The starting design is a nanobody that rests its CDR loops and part of its framework against strands and loops of a metal-transporting P-type ATPase from Lactobacillales, possibly a single domain of that protein. Every structure and outcome here is predicted, and none comes from a binding measurement.

Target: MAVFGDLFGKKAQKAEVENGLQKVTVTVDGGYKPETIQLAKGVPAEITFDRKDPSGCLAQVKFKAFDILEDLPLGEKTTIRFTPNQAGKFDYSCGMEMIYGHYTVK

Starting design: QVQLQESGGGLVQAGGSLRLSCKASGIIFYIWEMTWYRQAPGKERELVALIDSRDYPKTVDSVKGRFTISRDNVQNTVYLEMNNLKPEDTAVYYCNAFNPRSQEDYWGQGTQVTVSS

Predicted starting complex, target first:
Amino acid sequence: MAVFGDLFGKKAQKAEVENGLQKVTVTVDGGYKPETIQLAKGVPAEITFDRKDPSGCLAQVKFKAFDILEDLPLGEKTTIRFTPNQAGKFDYSCGMEMIYGHYTVK
Amino acid sequence: QVQLQESGGGLVQAGGSLRLSCKASGIIFYIWEMTWYRQAPGKERELVALIDSRDYPKTVDSVKGRFTISRDNVQNTVYLEMNNLKPEDTAVYYCNAFNPRSQEDYWGQGTQVTVSS
């Protein structure tokens, strides 16, 4: 039933800038979708995690670069905010550091 | 208890200047990211300027060159220096304190800025 998920390449989704903030939604369902997001340097980022997967690994999200560890309640949207001030490529993960997402800062 | 108290708003003619202040208590001020937002009637609240815990300021393009954000970590106060004010700057200005580690934020009550032609 879900064979078409494997046919689509993974592309960085650029966050949308609204009212001085950059926003993007990441669906948490067997992983992070989109797996890679692109953020502008120096603009506060609001990443909204929409958790649909009951797996305990995905119950938390961790951004090591900012010492963020936040719960993602099942069936809820949770917004994580930080201001990316360093250009480069970075990872975030589930709380157990088993499943990864990525963001780039230009 | 965390408190953010804005001051310095008022009525000013176009081309004039104001200095907004936001005094914070109940937080370890220097580790918090401080932001000024504004909201005009019938519009969404928008970010105007931000200064992070390392004192790196950022302003939005619409006020670049006219507004300057700064912070005083001894007085636990963030400032917004507003110069060359225009009628479109009329809004309620809000102070926001945000801690990226805890994901907590706090808001002031707002201060009215009115710019007449």

Numbering is sequential along each chain, not by an antibody scheme, and residues belong to the binder unless assigned to the target. Glu33 in CDR1 forms a salt bridge with target Arg81 and a hydrogen bond to target Thr83. In CDR3, Phe98 and Gln103 also lie against that arginine, while Arg101 pairs with target Asp67. In CDR2, Leu50 touches target Pro44 and Asp52 hydrogen-bonds to target Asn85. Framework residues Glu44, Glu46 and Leu47 meet the target's loop at Asn19. Each variant is built on and compared with the reference, the best design so far.

If Asn96Met/Phe98Gly went into the binder, would the complex be more or less stable? Much less stable, the prediction says, and no reliable pose emerges. In the reference, Asn96 grazes target Arg81 and Phe98 lies against it. Glycine leaves no side chain to cover the arginine, a plausible cost, though the methionine may share the blame.

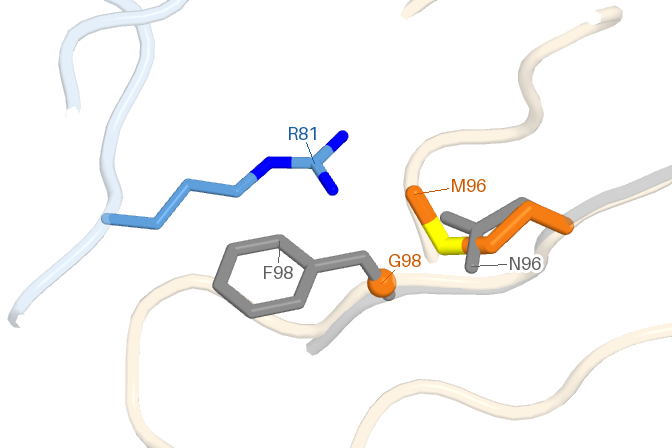
Phe98Gly/Asn96Met overlaid on the reference pose near target Arg81, with old side chains gray, new ones orange and target residues blue. In every panel, a dashed line is a polar contact in that particular model; only those that persist from model to model count as bonds in the text.

Does Phe98Leu/Pro100Arg/Gln103Leu improve complementarity with the target? No, predicted binding worsens sharply, and the binder's placement becomes uncertain. Gln103 had nestled against target Glu70, Ile80 and Arg81, hydrogen-bonding to the arginine's backbone, which a leucine side chain cannot do. Arg100 could also bring positive charge near that arginine, but these effects cannot be separated.

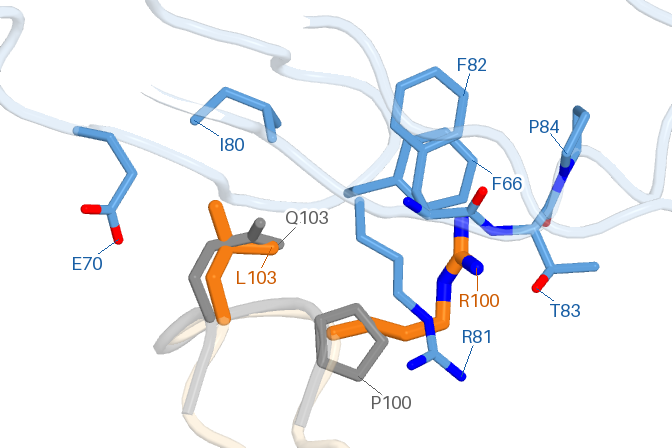
Gln103Leu and Pro100Arg overlaid on the reference pose, with target Phe66, Glu70, Ile80 and Arg81.

Could you say whether Leu50Arg/Pro100Ala/Arg101Lys is a favourable change? It is predicted to be strongly unfavourable, with no dependable pose. Lysine keeps the charge that Arg101 offered target Asp67, and Pro100 made little contact. The likeliest suspect is Arg50, which puts a long, charged side chain where leucine met the nonpolar ring of target Pro44.

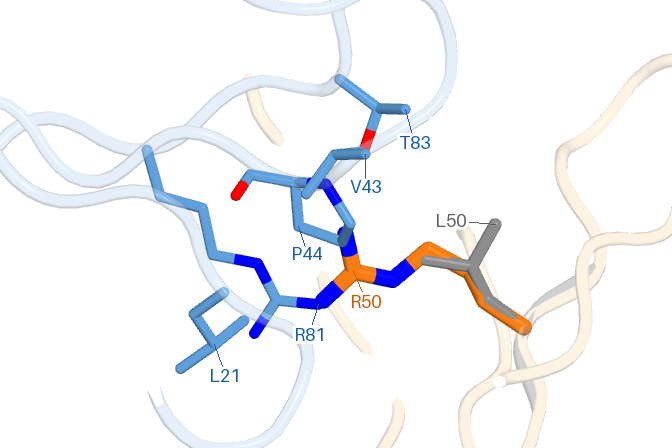
Leu50Arg overlaid on the reference pose, near target Leu21, Val43 and Pro44.

Would Asn96Asp/Phe98Tyr/Gln103Arg make the complex more or less stable? Far less stable in the model, which cannot settle on a pose. All three positions border target Arg81. Aspartate might seem a natural partner for it, but Arg103 adds a like charge and replaces the glutamine that bonded to its backbone. Which mutation matters most is unknown.

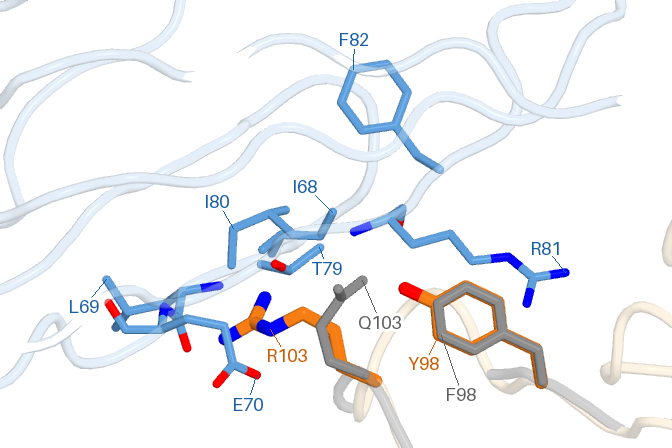
Gln103Arg and Phe98Tyr overlaid on the reference pose, with target Glu70, Ile80 and Arg81.

Does Leu50Phe/Arg101Ser/Ser102Thr give a better fit? No, computed binding is much worse, and no trustworthy arrangement is found. Serine cannot replace the salt bridge from Arg101 to target Asp67, and phenylalanine may crowd target Pro44. Ser102 had only brushed target Glu70.

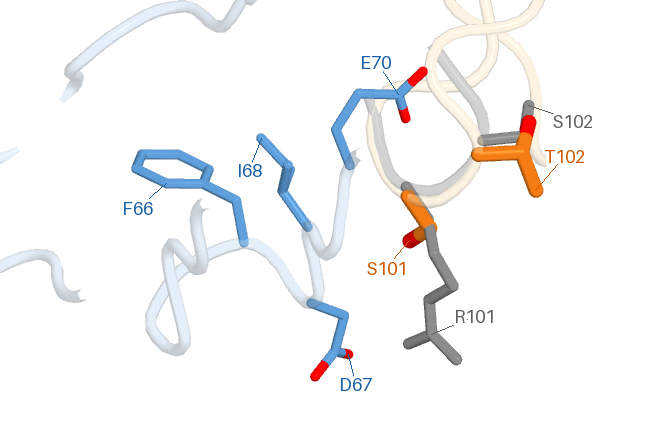
Arg101Ser and Ser102Thr, with target Phe66, Asp67, Ile68 and Glu70.

Is Phe98Leu on its own favourable for binding? It is predicted to be very unfavourable, again without a credible pose. A flat aromatic ring is a good partner for an arginine, and in this background the smaller, branched leucine apparently cannot take its place against target Arg81.

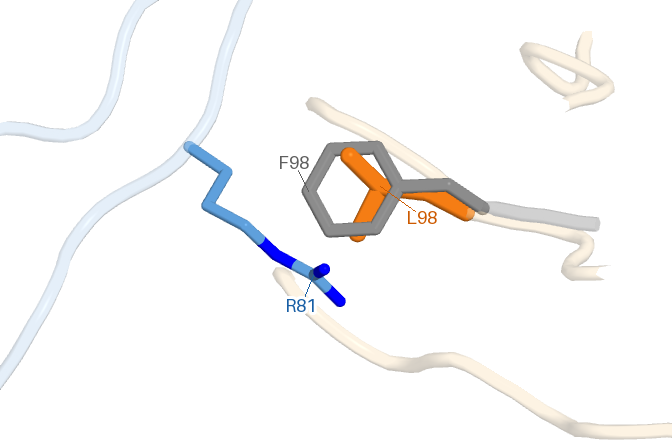
Phe98Leu beside target Arg81.

With Pro100Val in the binder, would the complex be more or less stable? More stable by prediction, and this variant becomes the reference. Proline scarcely reached target Ile68 and Arg81, whereas valine sits against target Phe66 and Ile68, a nonpolar patch that suits it. Asn96 gains a hydrogen bond to target Arg81. Together these seem to outweigh the lost bonds from Glu33 to target Thr83 and from Asp52 to target Asn85.

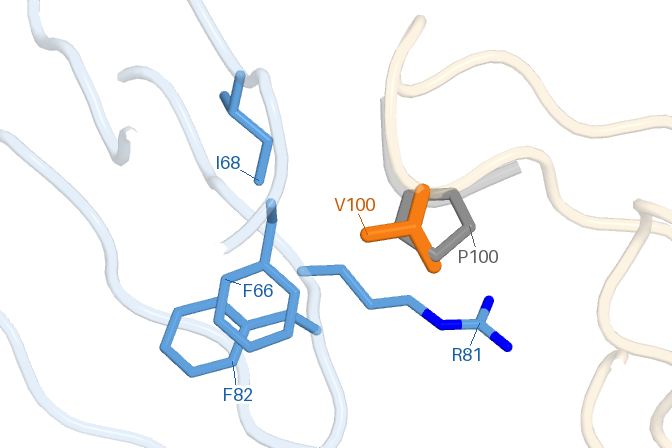
Pro100Val among target Phe66, Ile68, Arg81 and Phe82.

Does Arg101Tyr/Ser102Asn improve complementarity? No, predicted binding falls steeply and the pose becomes unreliable. Arg101 had rested on target Asp67, while Ser102 hardly met the target. A bulky, neutral ring may fit poorly beside the aspartate, although the asparagine could contribute too.

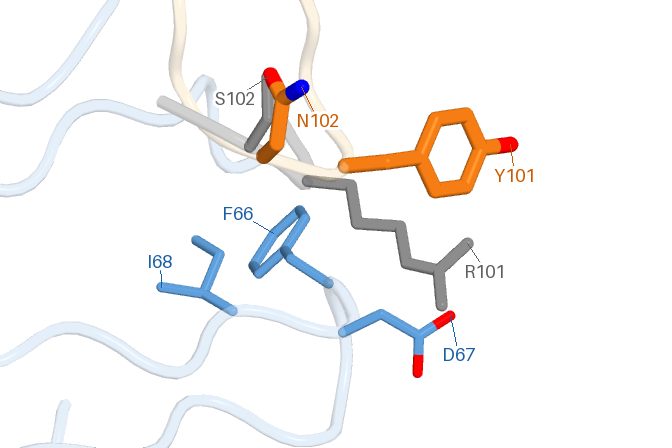
Arg101Tyr/Ser102Asn overlaid on the reference pose, with target Phe66, Asp67 and Ile68.

Would you call Thr35Leu/Phe98Tyr a favourable change? The prediction is heavily unfavourable. Thr35 hydrogen-bonds to target Arg81 in the reference, but leucine has no hydroxyl and only skims it. The Glu33 salt bridge and a Tyr37 hydrogen bond to that arginine also disappear. Tyr98 keeps the packing and bonds to the arginine's backbone, and Asp105 gains a salt bridge to it, but these evidently do not compensate.

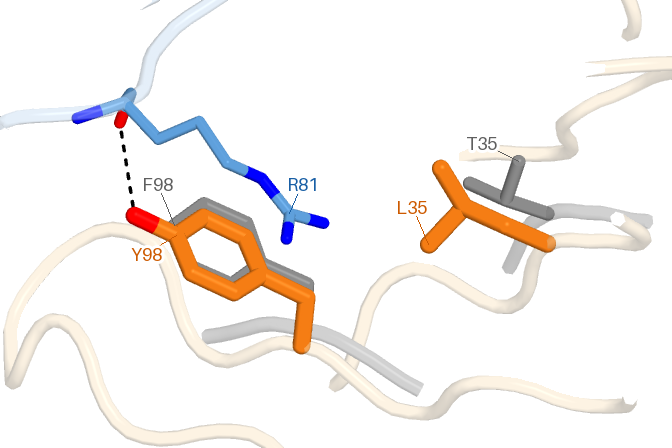
Phe98Tyr/Thr35Leu around target Arg81.

If Arg54Gly were introduced, would the complex be more or less stable? About equally stable, as modelled, so the reference stays. Neither arginine nor glycine at this CDR2 position keeps steady contact with the target, which probably explains the indifference.

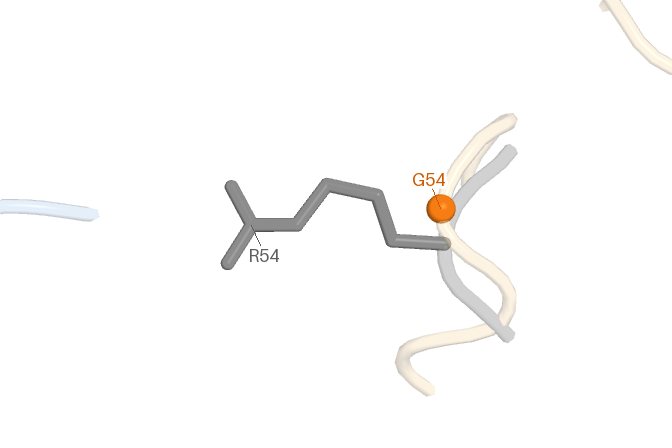
Arg54Gly, with no target residue near enough to be drawn.

Does Arg101Asn make the surfaces fit better? No, predicted binding worsens. Asparagine finds a hydrogen bond to the backbone of target Phe66 but gives up the packing on target Asp67. Contact with the aspartate appears to be worth more than the new bond.

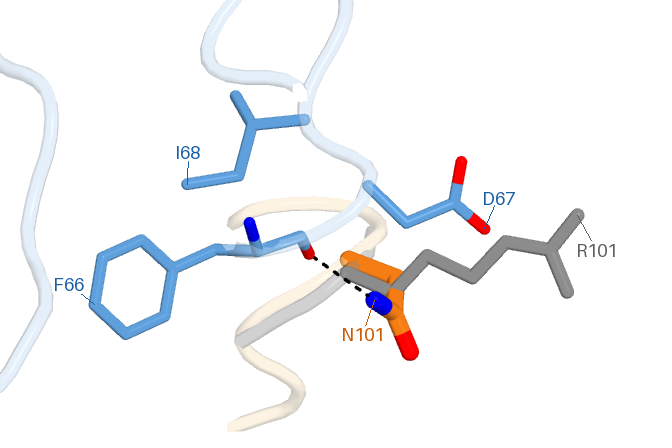
Arg101Asn near target Phe66, Asp67 and Ile68.

Is Phe98Tyr alone a favourable change? It is computed to be unfavourable. Either ring lies against target Arg81, but with tyrosine Asn96 loses its hydrogen bond to that arginine and Gln103 leaves target Ile68. The added hydroxyl may nudge CDR3 out of place, and the returning bonds from Glu33 to target Thr83 and Asp52 to target Asn85 do not make up for it. The larger drop with Thr35Leu/Phe98Tyr suggests that Leu35 did harm of its own.

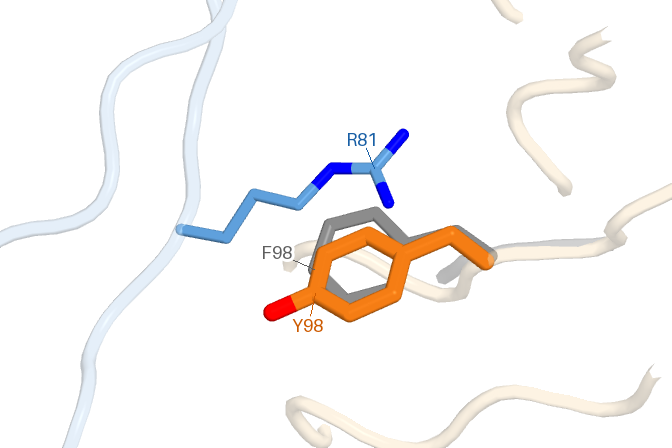
Phe98Tyr beside target Arg81.

Would Lys58Tyr/Glu104Lys leave the complex more or less stable? More stable, the model predicts, and the variant becomes the reference. Lys58 touched target Gly42 and hydrogen-bonded to target Asn85. Tyrosine instead spreads over target Gly20, Val43 and Pro44 and bonds to the Gly20 backbone, a good use of a ring with a polar tip.

Meanwhile, Leu47 shifts from target Gly20 to Leu21, and Glu33 and Asp52 regain their bonds to target Thr83 and Asn85. Glu44 loses its bond to target Asn19 but escapes the like charge of target Glu18. Position 104 has no steady contact before or after, so tyrosine is the likelier cause, though it is never tested alone.

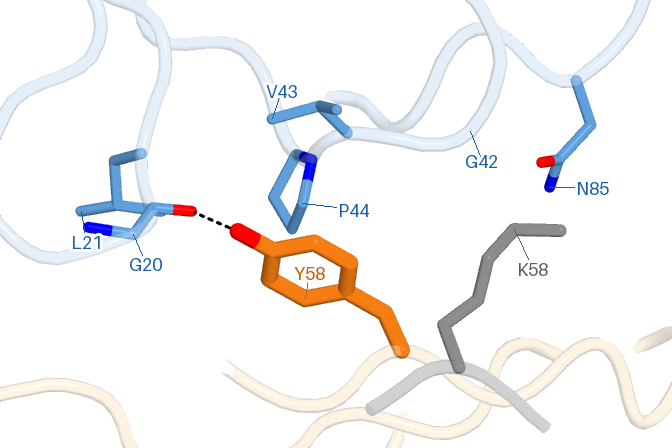
Lys58Tyr with target Gly20, Gly42, Val43, Pro44 and Asn85.

Does Tyr56Pro/Phe98Gly/Arg101Ile improve complementarity? No, predicted binding is far worse, and the binder has no well-defined placement. The mutations remove the ring of Tyr56 from target Asn85, the ring of Phe98 from target Arg81, and the charge that Arg101 pairs with target Asp67 in this reference. Any of these losses might contribute.

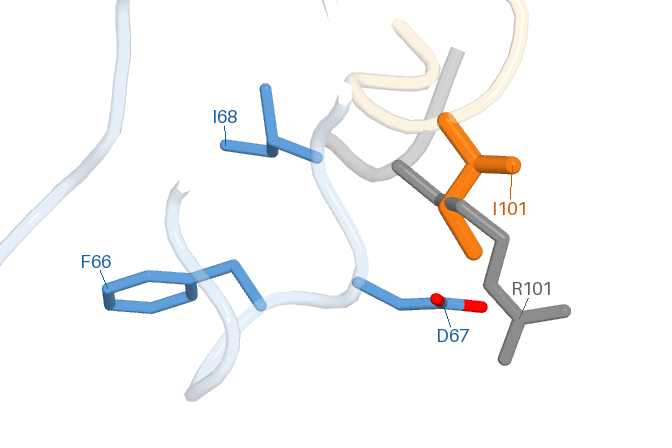
Arg101Ile overlaid on the reference pose, with target Phe66, Asp67 and Ile68.

Could Tyr56Arg/Phe98Met be favourable for binding? It is predicted to be strongly unfavourable, and no convincing pose results. Flexible chains replace the rings that lay on target Asn85 and Arg81 and may hold those contacts less firmly, but neither mutation is isolated.

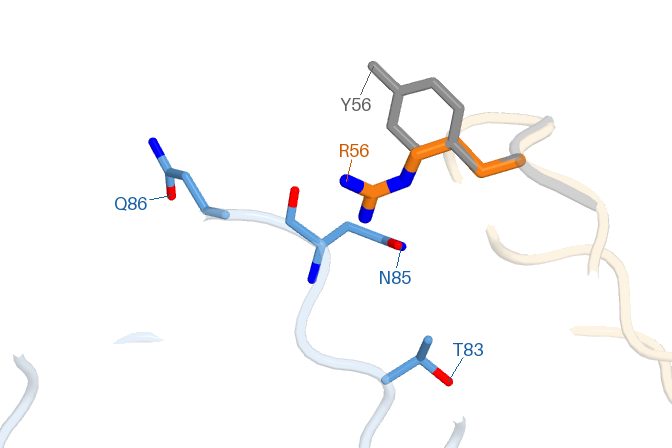
Tyr56Arg overlaid on the reference pose, near target Thr83, Asn85 and Gln86.

If Tyr58Leu/Asn96Met went in, would the complex be more or less stable? Less stable, according to the prediction. Leucine reaches only target Gly42, giving up the tyrosine's broad contact and backbone bond, although Leu47 returns to target Gly20. Methionine loses the hydrogen bond from Asn96 to target Arg81. Glu33 and Thr35 also let go of that arginine, and Glu33 of target Thr83, so both regions seem to suffer.

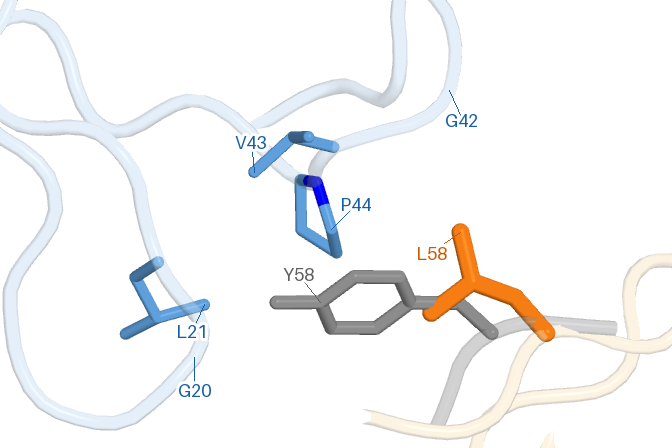
Tyr58Leu with target Gly20, Gly42, Val43 and Pro44.

Does Glu33Asp/Ser102Asp give a closer match to the target? No, modelled binding worsens greatly. Asp33 keeps the glutamate's charge but holds neither target Arg81 nor Thr83, perhaps because it is shorter. Asp102 loses the serine's faint contact with target Glu70, which may repel it. The links from Thr35 to target Arg81 and Leu47 to target Leu21 also go, as does the Arg101 salt bridge.

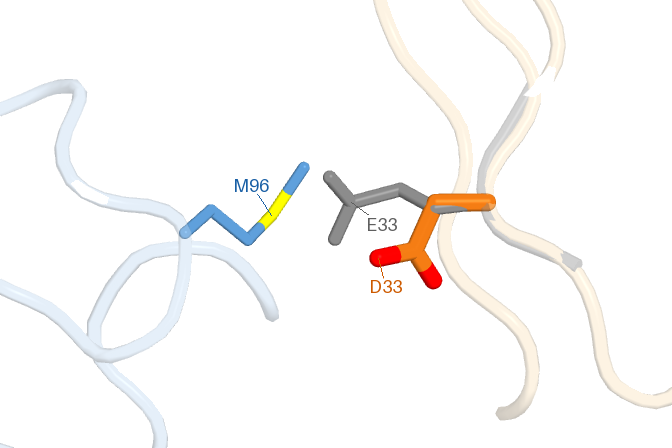
Glu33Asp with the reference binder laid onto the variant's pose, and target Met96 drawn.

Would Arg54Gly/Phe98Leu/Arg101Pro be a favourable change? Yes, it is predicted to be favourable, and it becomes the reference. Gly54 stays clear of the target, Leu98 still lies against target Arg81, and Pro101 rests on target Asp67 without a salt bridge. Asp105 now pairs with Arg81, while the Glu33 salt bridge and Thr35 hydrogen bond to it are lost.

The contacts do not fully explain the gain. Arg54Gly alone was neutral earlier, and Phe98Leu alone was very damaging in the starting design. Proline may stiffen CDR3 in a shape that accommodates leucine, or the mutations already adopted may help.

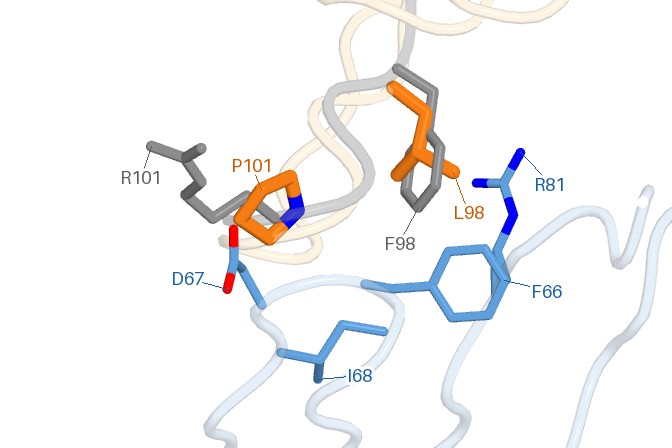
Arg101Pro and Phe98Leu, with target Phe66, Asp67, Ile68 and Arg81.

This variant is the best overall, carrying Arg54Gly/Lys58Tyr/Phe98Leu/Pro100Val/Arg101Pro/Glu104Lys. It is predicted to bind far better than the starting design, and its interface is modelled with confidence.

Final design: QVQLQESGGGLVQAGGSLRLSCKASGIIFYIWEMTWYRQAPGKERELVALIDSGDYPYTVDSVKGRFTISRDNVQNTVYLEMNNLKPEDTAVYYCNALNVPSQKDYWGQGTQVTVSS

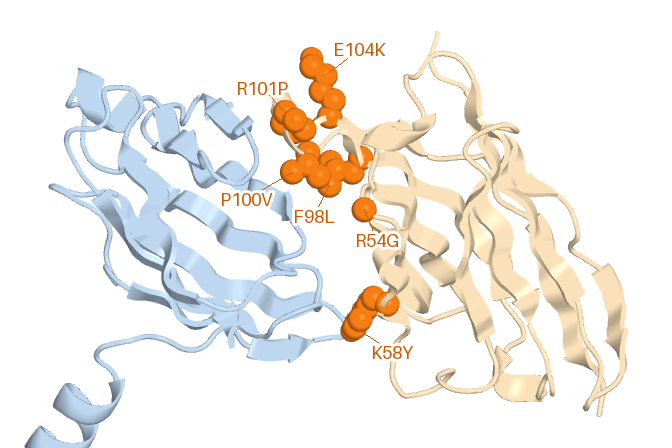
The whole final complex, with the target pale blue, the binder pale orange and side chains that differ from the start as orange spheres.

The predictions favour a binder that surrounds target Arg81 with both polar partners and nonpolar cover. Here Asn96 hydrogen-bonds to it, Asp105 supplies a negative charge, Gln103 bonds to its backbone and Leu98 packs against it. Phenylalanine is the safer choice at 98, since leucine succeeds only in the final combination. Glu33 and Asp52 add hydrogen bonds to target Thr83 and Asn85.

The predictions also favour covering the target's nonpolar patches, with a compact hydrophobic residue such as Val100 on Phe66 and Ile68, and with Leu47, Leu50 and Tyr58 around Pro44, the tyrosine also bonding to the Gly20 backbone. Position 101 seems to need contact with target Asp67, from arginine or proline, but not necessarily a salt bridge. Position 54 tolerates losing its side chain.

They disfavour tyrosine at 98 and asparagine at 101. Less certainly, because these come from combined mutations, they warn against glycine at 98, shortening Glu33, replacing Leu50, Tyr56 or Gln103, and putting nonpolar side chains at 35 or 96 beside the target's arginine.